# Nanobody mutations against a J domain-containing protein from Betaproteobacteria

Target sequence: MTDYYQTLGVLDQASDVVIHSAYQALSKHHQHILQDSTTSLVEQNQARLDLQAIEQAYQILGDPIKRKEYDSARNHNPYELGKKFGKFFSKFKN

Starting nanobody, numbered sequentially along the chain: QVQLVESGGGLVQAGGSLRLSCAASGSISNVFKMGWYRQAPGKQRELVATITGAGSTNYADSVKGRFTISRDNAKNTVYLQMNSLKPEDTAVYYCRHLRVRAGSVYDYWGQGTQVTVSS

The two are predicted to dock like this:
Amino acid sequence: MTDYYQTLGVLDQASDVVIHSAYQALSKHHQHILQDSTTSLVEQNQARLDLQAIEQAYQILGDPIKRKEYDSARNHNPYELGKKFGKFFSKFKN
Amino acid sequence: QVQLVESGGGLVQAGGSLRLSCAASGSISNVFKMGWYRQAPGKQRELVATITGAGSTNYADSVKGRFTISRDNAKNTVYLQMNSLKPEDTAVYYCRHLRVRAGSVYDYWGQGTQVTVSS
Repeated sequence: MTDYYQTLGVLDQASDVVIHSAYQALSKHHQHILQDSTTSLVEQNQARLDLQAIEQAYQILGDPIKRKEYDSARNHNPYELGKKFGKFFSKFKN
Repeated sequence: QVQLVESGGGLVQAGGSLRLSCAASGSISNVFKMGWYRQAPGKQRELVATITGAGSTNYADSVKGRFTISRDNAKNTVYLQMNSLKPEDTAVYYCRHLRVRAGSVYDYWGQGTQVTVSS
């Protein structure tokens, strides 16, 4: 499960205003990269991927109802249990 | 007021390995994106590898399969493992953080560490 708070670089207790402001700032930043003719193809491709991730996160976190549902699912997610015990120890099954 | 300090650079023969570290003065658990860039003499700075806050990685084609970016949030450190080094990997390597705060994007750079790969 992707952590949308980490995707936007905000704390999971962030207000709706902070989430919206982060979304707008990140979007503006990456759009400027795409408009800068001196930016390499690799960096432009990265900016497109970043914008896609930012949009996906905001579709959930930018909607109060969807955010509430996301937070509820996140609290019952096994990832949260692993986070409580520190970083996931790899359980190499390879 | 975040400081980034790179280490692990040096002189190595072609085919060798180096591990670069970028220690941050603050937490990296809520950074939007972290990465490594490099600049060789007479060339433009180029992206090498990035890792997002969510853990997604991306690499320049020239280093795919040879370089690995990773992070240790407990140590506030981002790493670049560089294997199968080639003379064209010779450059100053810079650590970069993109952080979001109060409606703005902050772009932090380290001072760089020299990597020299002899043939």

All structures and binding effects described here were predicted, and none was measured.

## Alanine in place of Gly53, proline in place of Leu98

This candidate ranked far below its parent, the best design so far, and was discarded. Binder Gly53 (CDR2) had grazed target Gln6, and Leu98 (CDR3) had grazed target His29. No reliable pose emerged afterwards. Both mutations restrict the backbone and may have distorted the loops.

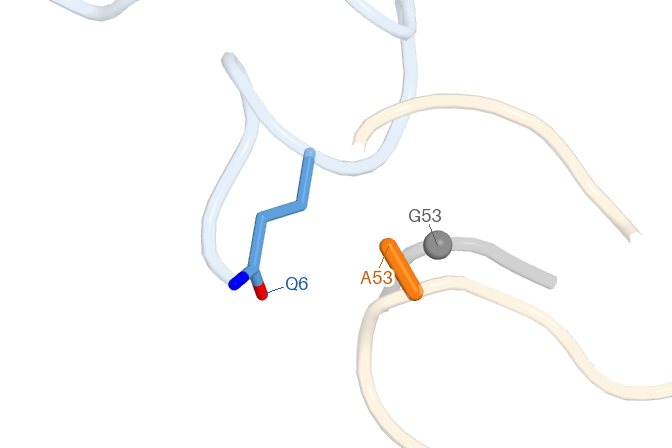
Alanine in place of Gly53, overlaid on the parent's pose near target Gln6, with the old side chain gray, the new orange and target residues blue. Here and below, any dashes link polar atoms that lie close in one sampled model; the discussion ignores those that don't recur across predictions.

## Phenylalanine in place of Ser29, isoleucine in place of Ala54 and Val100

A large predicted loss followed, and the parent stayed. Binder Ser29 (CDR1) and Ala54 (CDR2) had only brushed the target's N-terminal region, while Val100 (CDR3) rested on target Ala22 and Leu26. All three side chains grew, but without a dependable pose none could be singled out.

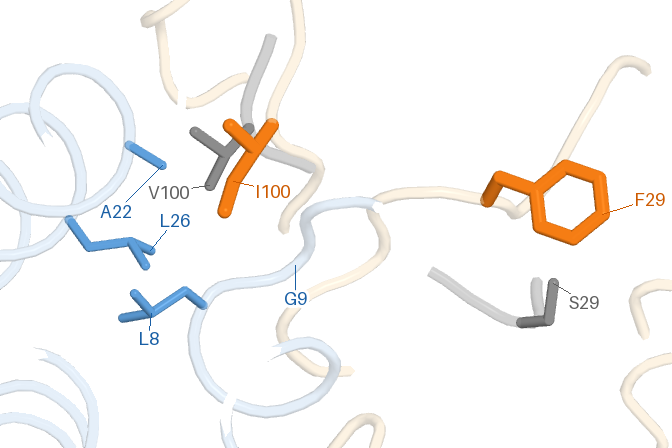
Isoleucine in place of Val100 and phenylalanine in place of Ser29, with target Leu8, Gly9, Ala22 and Leu26.

## Serine in place of Lys33, isoleucine in place of Val100

The pair ranked much lower and was dropped. In CDR1, Lys33 had formed a salt bridge with target Asp50, whereas the short, neutral serine made no lasting contact. Ile100 kept valine's partners, target Ala22 and Leu26, suggesting that the bridge had been given up without compensation.

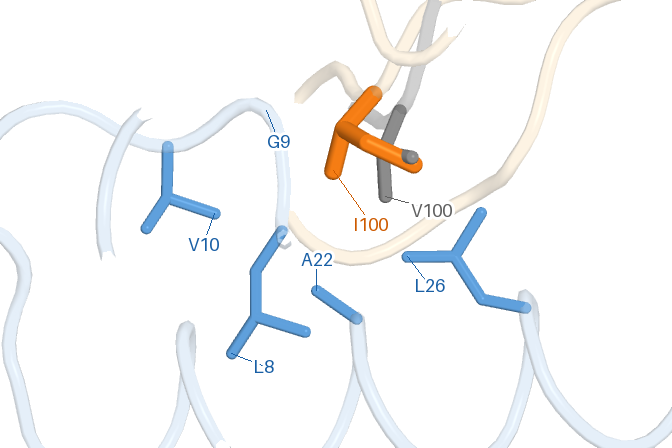
Isoleucine in place of Val100, with target Gly9, Ala22 and Leu26.

## Phenylalanine in place of Ser29, histidine in place of Thr50, isoleucine in place of Ala54

The prediction was a large loss, leaving the parent unchanged. All three original residues had made marginal contacts, Thr50 (CDR2) with target Gln46. The candidate could not be placed reliably. Phe29 and Ile54 had now appeared together in two such candidates, casting suspicion on at least one.

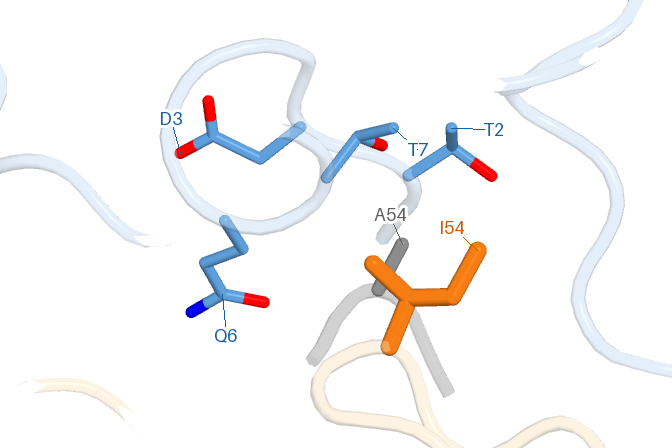
Isoleucine in place of Ala54, with target Thr2, Asp3, Gln6 and Thr7.

## Isoleucine in place of Ala54, leucine in place of Val105

This candidate ranked higher and became the parent. Binder Ile54 packed against target Gln6, which alanine had hardly reached, and Leu105 (CDR3) retained valine's contacts with target Ala25, Leu26 and His29. Binder Lys33 gained a hydrogen bond to target His30, and binder Tyr37 and Arg96 engaged target Glu43, although Val100 left target Ala22.

The larger hydrophobic side chains may have seated the nanobody better, but their contributions were not separated. Since Ile54 was tolerated here, Phe29 became the likelier cause of the earlier losses.

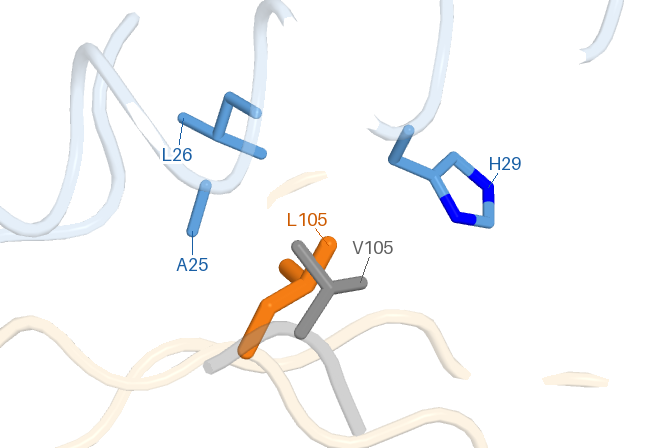
Leucine in place of Val105, with target Ala25, Leu26 and His29.

## Serine in place of Lys33, isoleucine in place of Val100, on the Ile54/Leu105 parent

The outcome was a large predicted loss, and neither mutation was kept. Serine gave up lysine's bonds to target His30 and Asp50, while Ile100 merely matched valine's contacts with target Gly9 and Leu26. Binder Tyr37 and Arg96 released target Glu43, and Arg96 bonded to target His29 instead, apparently too little compensation.

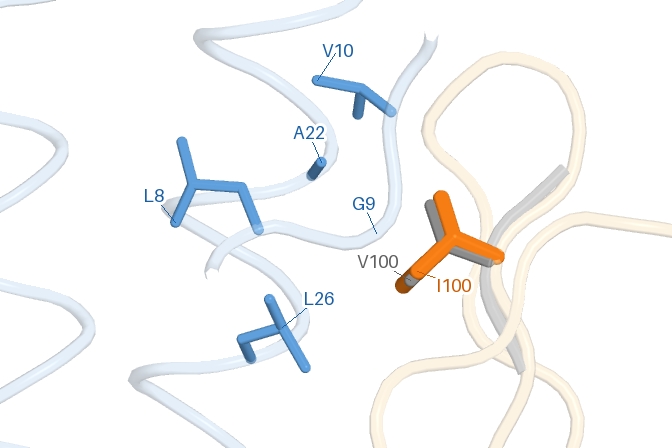
Isoleucine in place of Val100, with target Gly9, Val10 and Leu26.

## Serine in place of Lys33, histidine in place of Thr50

These mutations brought a predicted gain and were carried forward. Serine again surrendered lysine's contacts, and the bonds to target Glu43 were again lost. His50, however, kept the hydrogen bond that threonine made to target Gln46 in this parent and added packing against it, while binder Asn58 ceased to pack there.

An imidazole ring offers both a polar edge and a flat face to a glutamine. Comparison with the preceding candidate pointed to histidine as the benefit, although position 100 also differed. The Lys33 salt bridge was evidently dispensable in this setting.

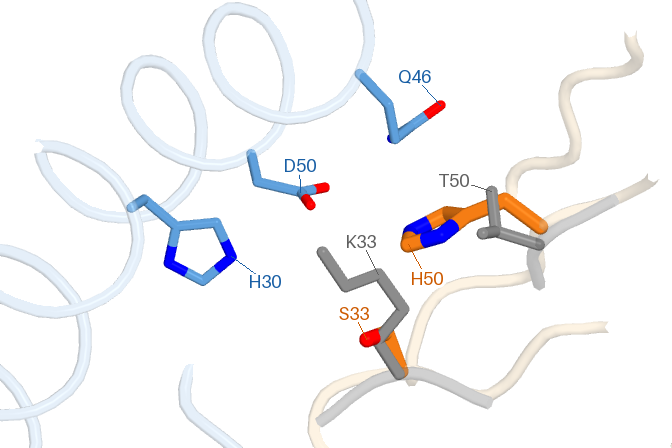
Histidine in place of Thr50 and serine in place of Lys33, with target His30, Gln46 and Asp50.

## Threonine in place of Arg96, alanine in place of Gly103, aspartate in place of Leu105

Ranking far lower, this CDR3 candidate was set aside. In the parent, Arg96 bonded to target His29, Gly103 made a backbone-to-backbone hydrogen bond with target Ala22, and Leu105 lay against target Ala25, Leu26 and His29. No credible pose remained. Placing a charge on that largely nonpolar patch was plausibly costly, though any of the mutations could have contributed.

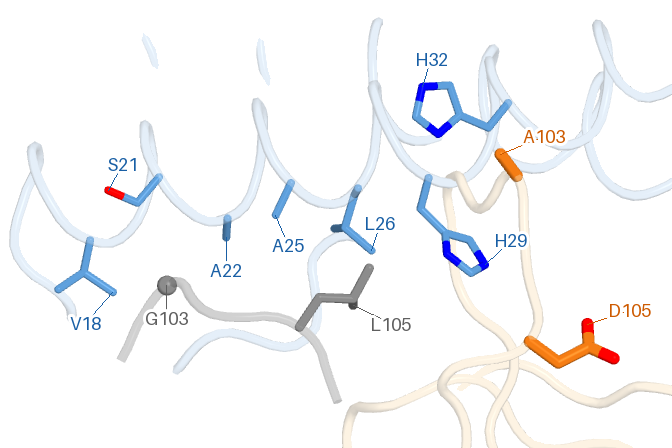
Aspartate in place of Leu105 and alanine in place of Gly103, overlaid on the parent's pose near target Ala22, Ala25, Leu26 and His29.

## Threonine in place of Met34, isoleucine in place of Val100

The ranking was essentially unchanged, so the parent was retained. Binder position 34 (CDR1) had no stable target contact with either residue. Ile100 held target Leu26 and exchanged target Gly9 for Ala22, and binder Asn30 also left Gly9. Packing seemed to have shifted without growing.

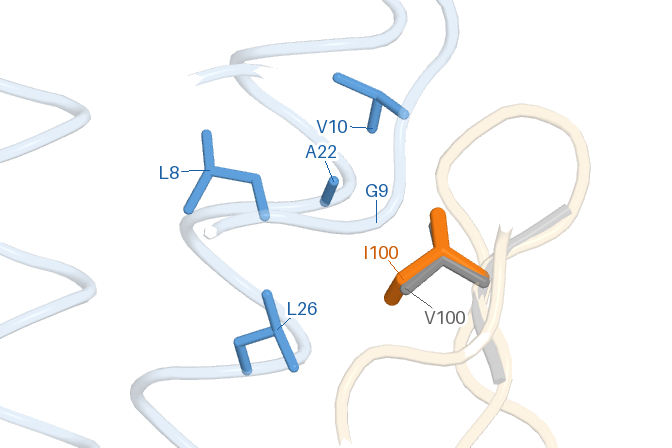
Isoleucine in place of Val100, with target Gly9, Ala22 and Leu26.

## Threonine in place of Met34, isoleucine in place of Arg99 and Val100

The trio ranked above the parent and replaced it. Ile100 now reached target Val10 and Ala22 as well as Gly9 and Leu26, although binder Leu105 lost its contact with Leu26. Only Ile99 distinguished this candidate from the preceding one, so it made the difference in this background. Neither arginine nor isoleucine there contacted the target steadily; the β-branched residue may instead have shaped CDR3 so that Ile100 fitted more fully.

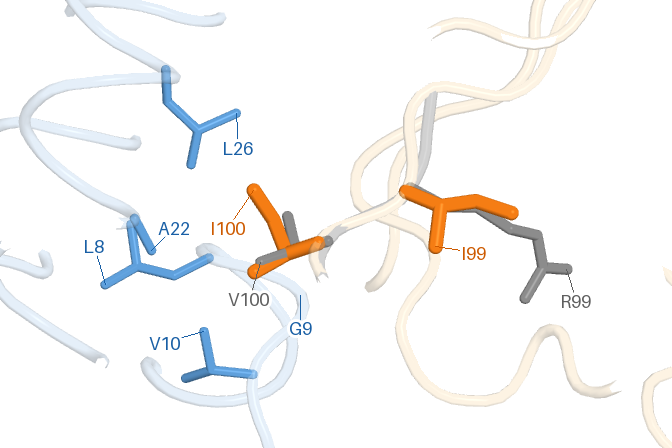
Isoleucine in place of Val100 and Arg99, with target Gly9, Val10, Ala22 and Leu26.

## Leucine in place of Ile54, serine in place of Gly103

A steep predicted loss kept both mutations out. Binder Ile54 had packed against target Gln6 and Gly103 had bonded to the backbone of target Ala22, but the candidate had no trustworthy pose. A side chain at 103 may have obstructed that close approach, though leucine's different branching could also have mattered.

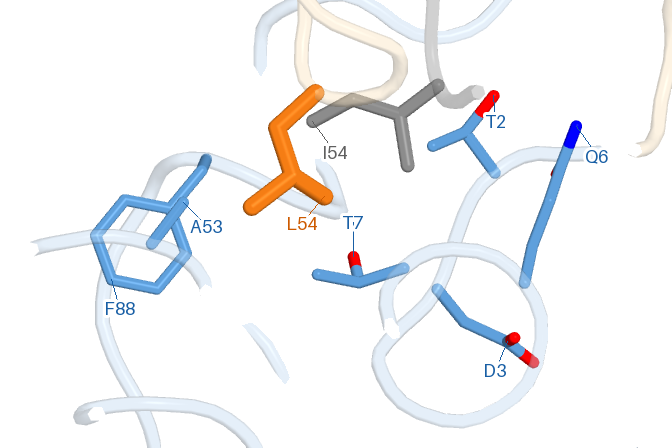
Leucine in place of Ile54, with target Thr2, Asp3, Gln6 and Thr7.

## Glutamine in place of Phe32, methionine in place of Ile100

The candidate ranked well below the parent and was not adopted. Binder Phe32 (CDR1) had spanned target Thr7, Leu8, Leu26, His30, Asp50 and Ile54. Glutamine bonded to the backbone of target Thr7 and Gly9 but packed only against Leu26, and Met100 lost target Val10. The new hydrogen bonds probably could not replace a broadly buried aromatic ring.

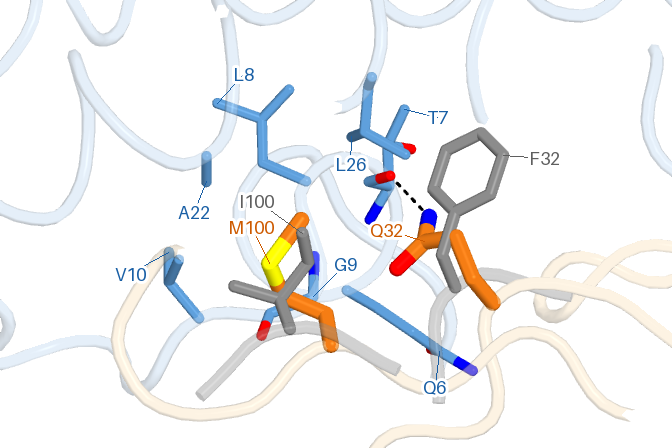
Glutamine in place of Phe32 and methionine in place of Ile100, with target Thr7, Gly9, Val10 and Leu26.

## Threonine in place of His50, valine in place of Ile100

Together these reversions gave a large predicted loss, and the parent stood. Thr50 still bonded to target Gln46 but no longer packed against it, and Val100 fell short of target Val10. Binder Tyr37 and Leu47 also lost packing, and Gly103 its backbone bond. Minor gains elsewhere apparently could not offset looser contact at both sites.

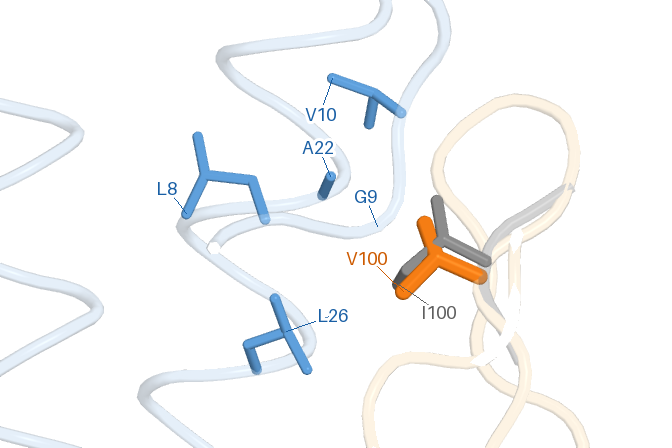
Valine in place of Ile100, with target Gly9, Val10, Ala22 and Leu26.

## Threonine in place of His50, alanine in place of Ile54, leucine in place of Ile99

This combination ranked far lower and was not kept. Thr50 and Ala54 only skimmed target Gln46 and Gln6, respectively, and framework Leu47 lost its packing against Gln46. Leu99, like isoleucine, made no steady contact. The smaller CDR2 side chains offered the simplest explanation, although an indirect effect of Leu99 remained possible.

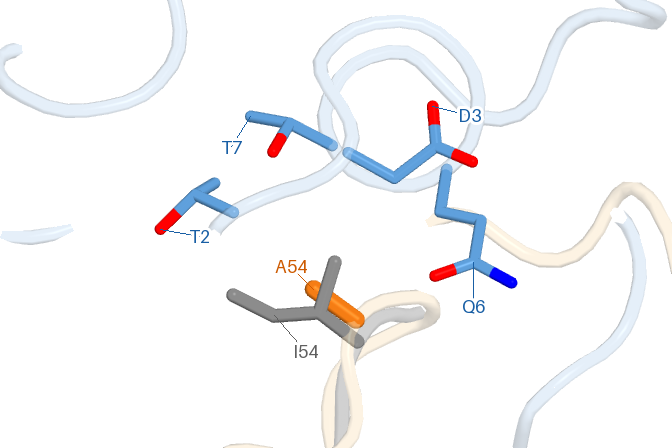
Alanine in place of Ile54, with target Gln6 and Thr7.

## Tryptophan in place of Phe32, leucine in place of Gly53, glycine in place of Ala102

The predicted loss was large, and the parent remained. Trp32 bonded to the backbone of target Thr7 but lost packing against Thr7 and Leu8. Leu53 pressed against target Gln6, while position 102 (CDR3) still only grazed target Val18. Binder His50 lost its hydrogen bond to target Gln46, and framework Leu47 and Ala60 lost contacts, suggesting that the added bulk had shifted the nanobody.

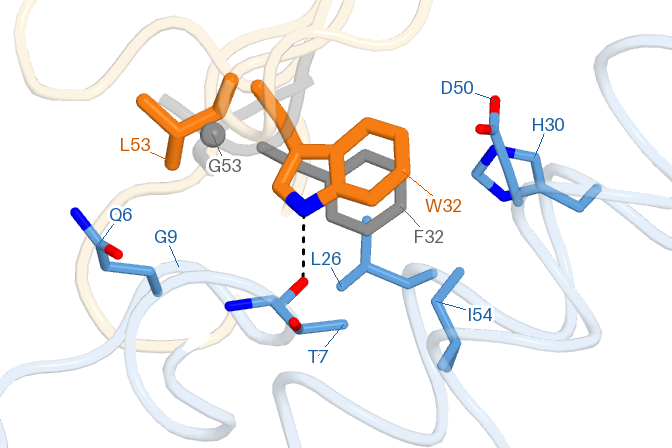
Tryptophan in place of Phe32 and leucine in place of Gly53, with target Gln6, Thr7, Leu26 and His30.

## Arginine in place of Gly53, leucine in place of Gly103

This candidate ranked much lower and was discarded. The glycines had lain beside target Gln6 and Ala22, respectively, and no convincing pose survived their replacement. Both sites may need glycine's small size or flexibility, but neither was ever mutated alone.

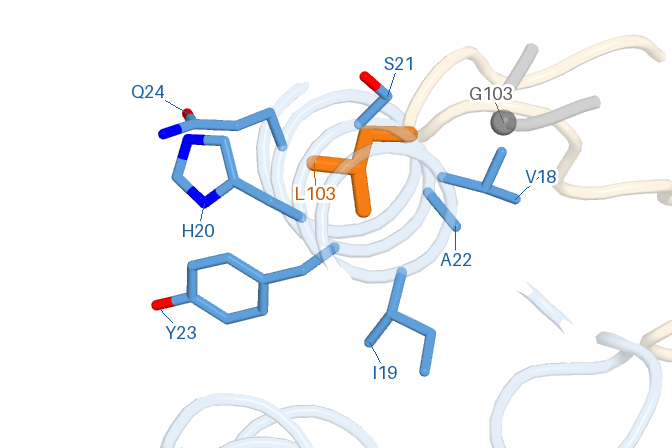
Leucine in place of Gly103, overlaid on the parent's pose near target Val18, Ser21 and Ala22.

## The resulting design

The best design carried Ser33, Thr34, His50, Ile54, Ile99, Ile100 and Leu105. It ranked far above the starting nanobody, with a confidently predicted interface.

Final sequence: QVQLVESGGGLVQAGGSLRLSCAASGSISNVFSTGWYRQAPGKQRELVAHITGIGSTNYADSVKGRFTISRDNAKNTVYLQMNSLKPEDTAVYYCRHLIIRAGSLYDYWGQGTQVTVSS

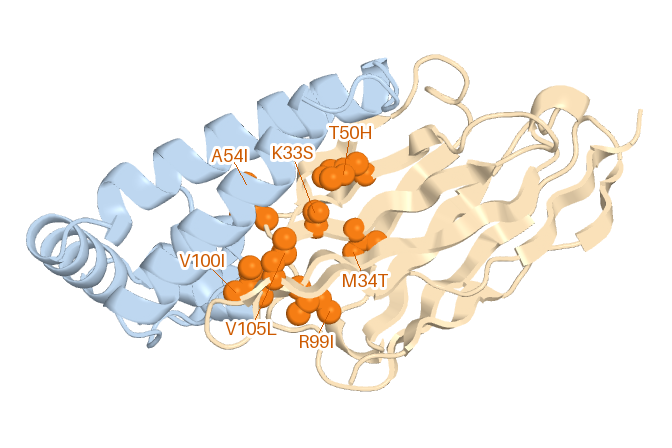
The final complex, with the target pale blue, the binder pale orange and side chains that differ from the start as orange spheres.

## What the target wants from a binder

The predictions favored hydrophobic coverage around target Leu26: phenylalanine at binder position 32, isoleucine at 100 reaching target Val10 and Ala22, and leucine at 105 against target Ala25 and His29. Isoleucine at 99 appeared to help indirectly, and isoleucine at 54 supplied packing against target Gln6.

Along the helix bearing target Val42, Glu43 and Gln46, they favored histidine at binder position 50, both bonding to and packing against Gln46. Binder Tyr37, Leu47, Asn58, Ala60 and Arg96 completed that contact. With His50 present, a salt bridge to target Asp50 was not required.

The predictions also favored keeping glycine at binder positions 53 and 103, and avoiding phenylalanine at 29, glutamine or tryptophan at 32, proline at 98 and aspartate at 105. These cautions remain inferences, because each such mutation was accompanied by others.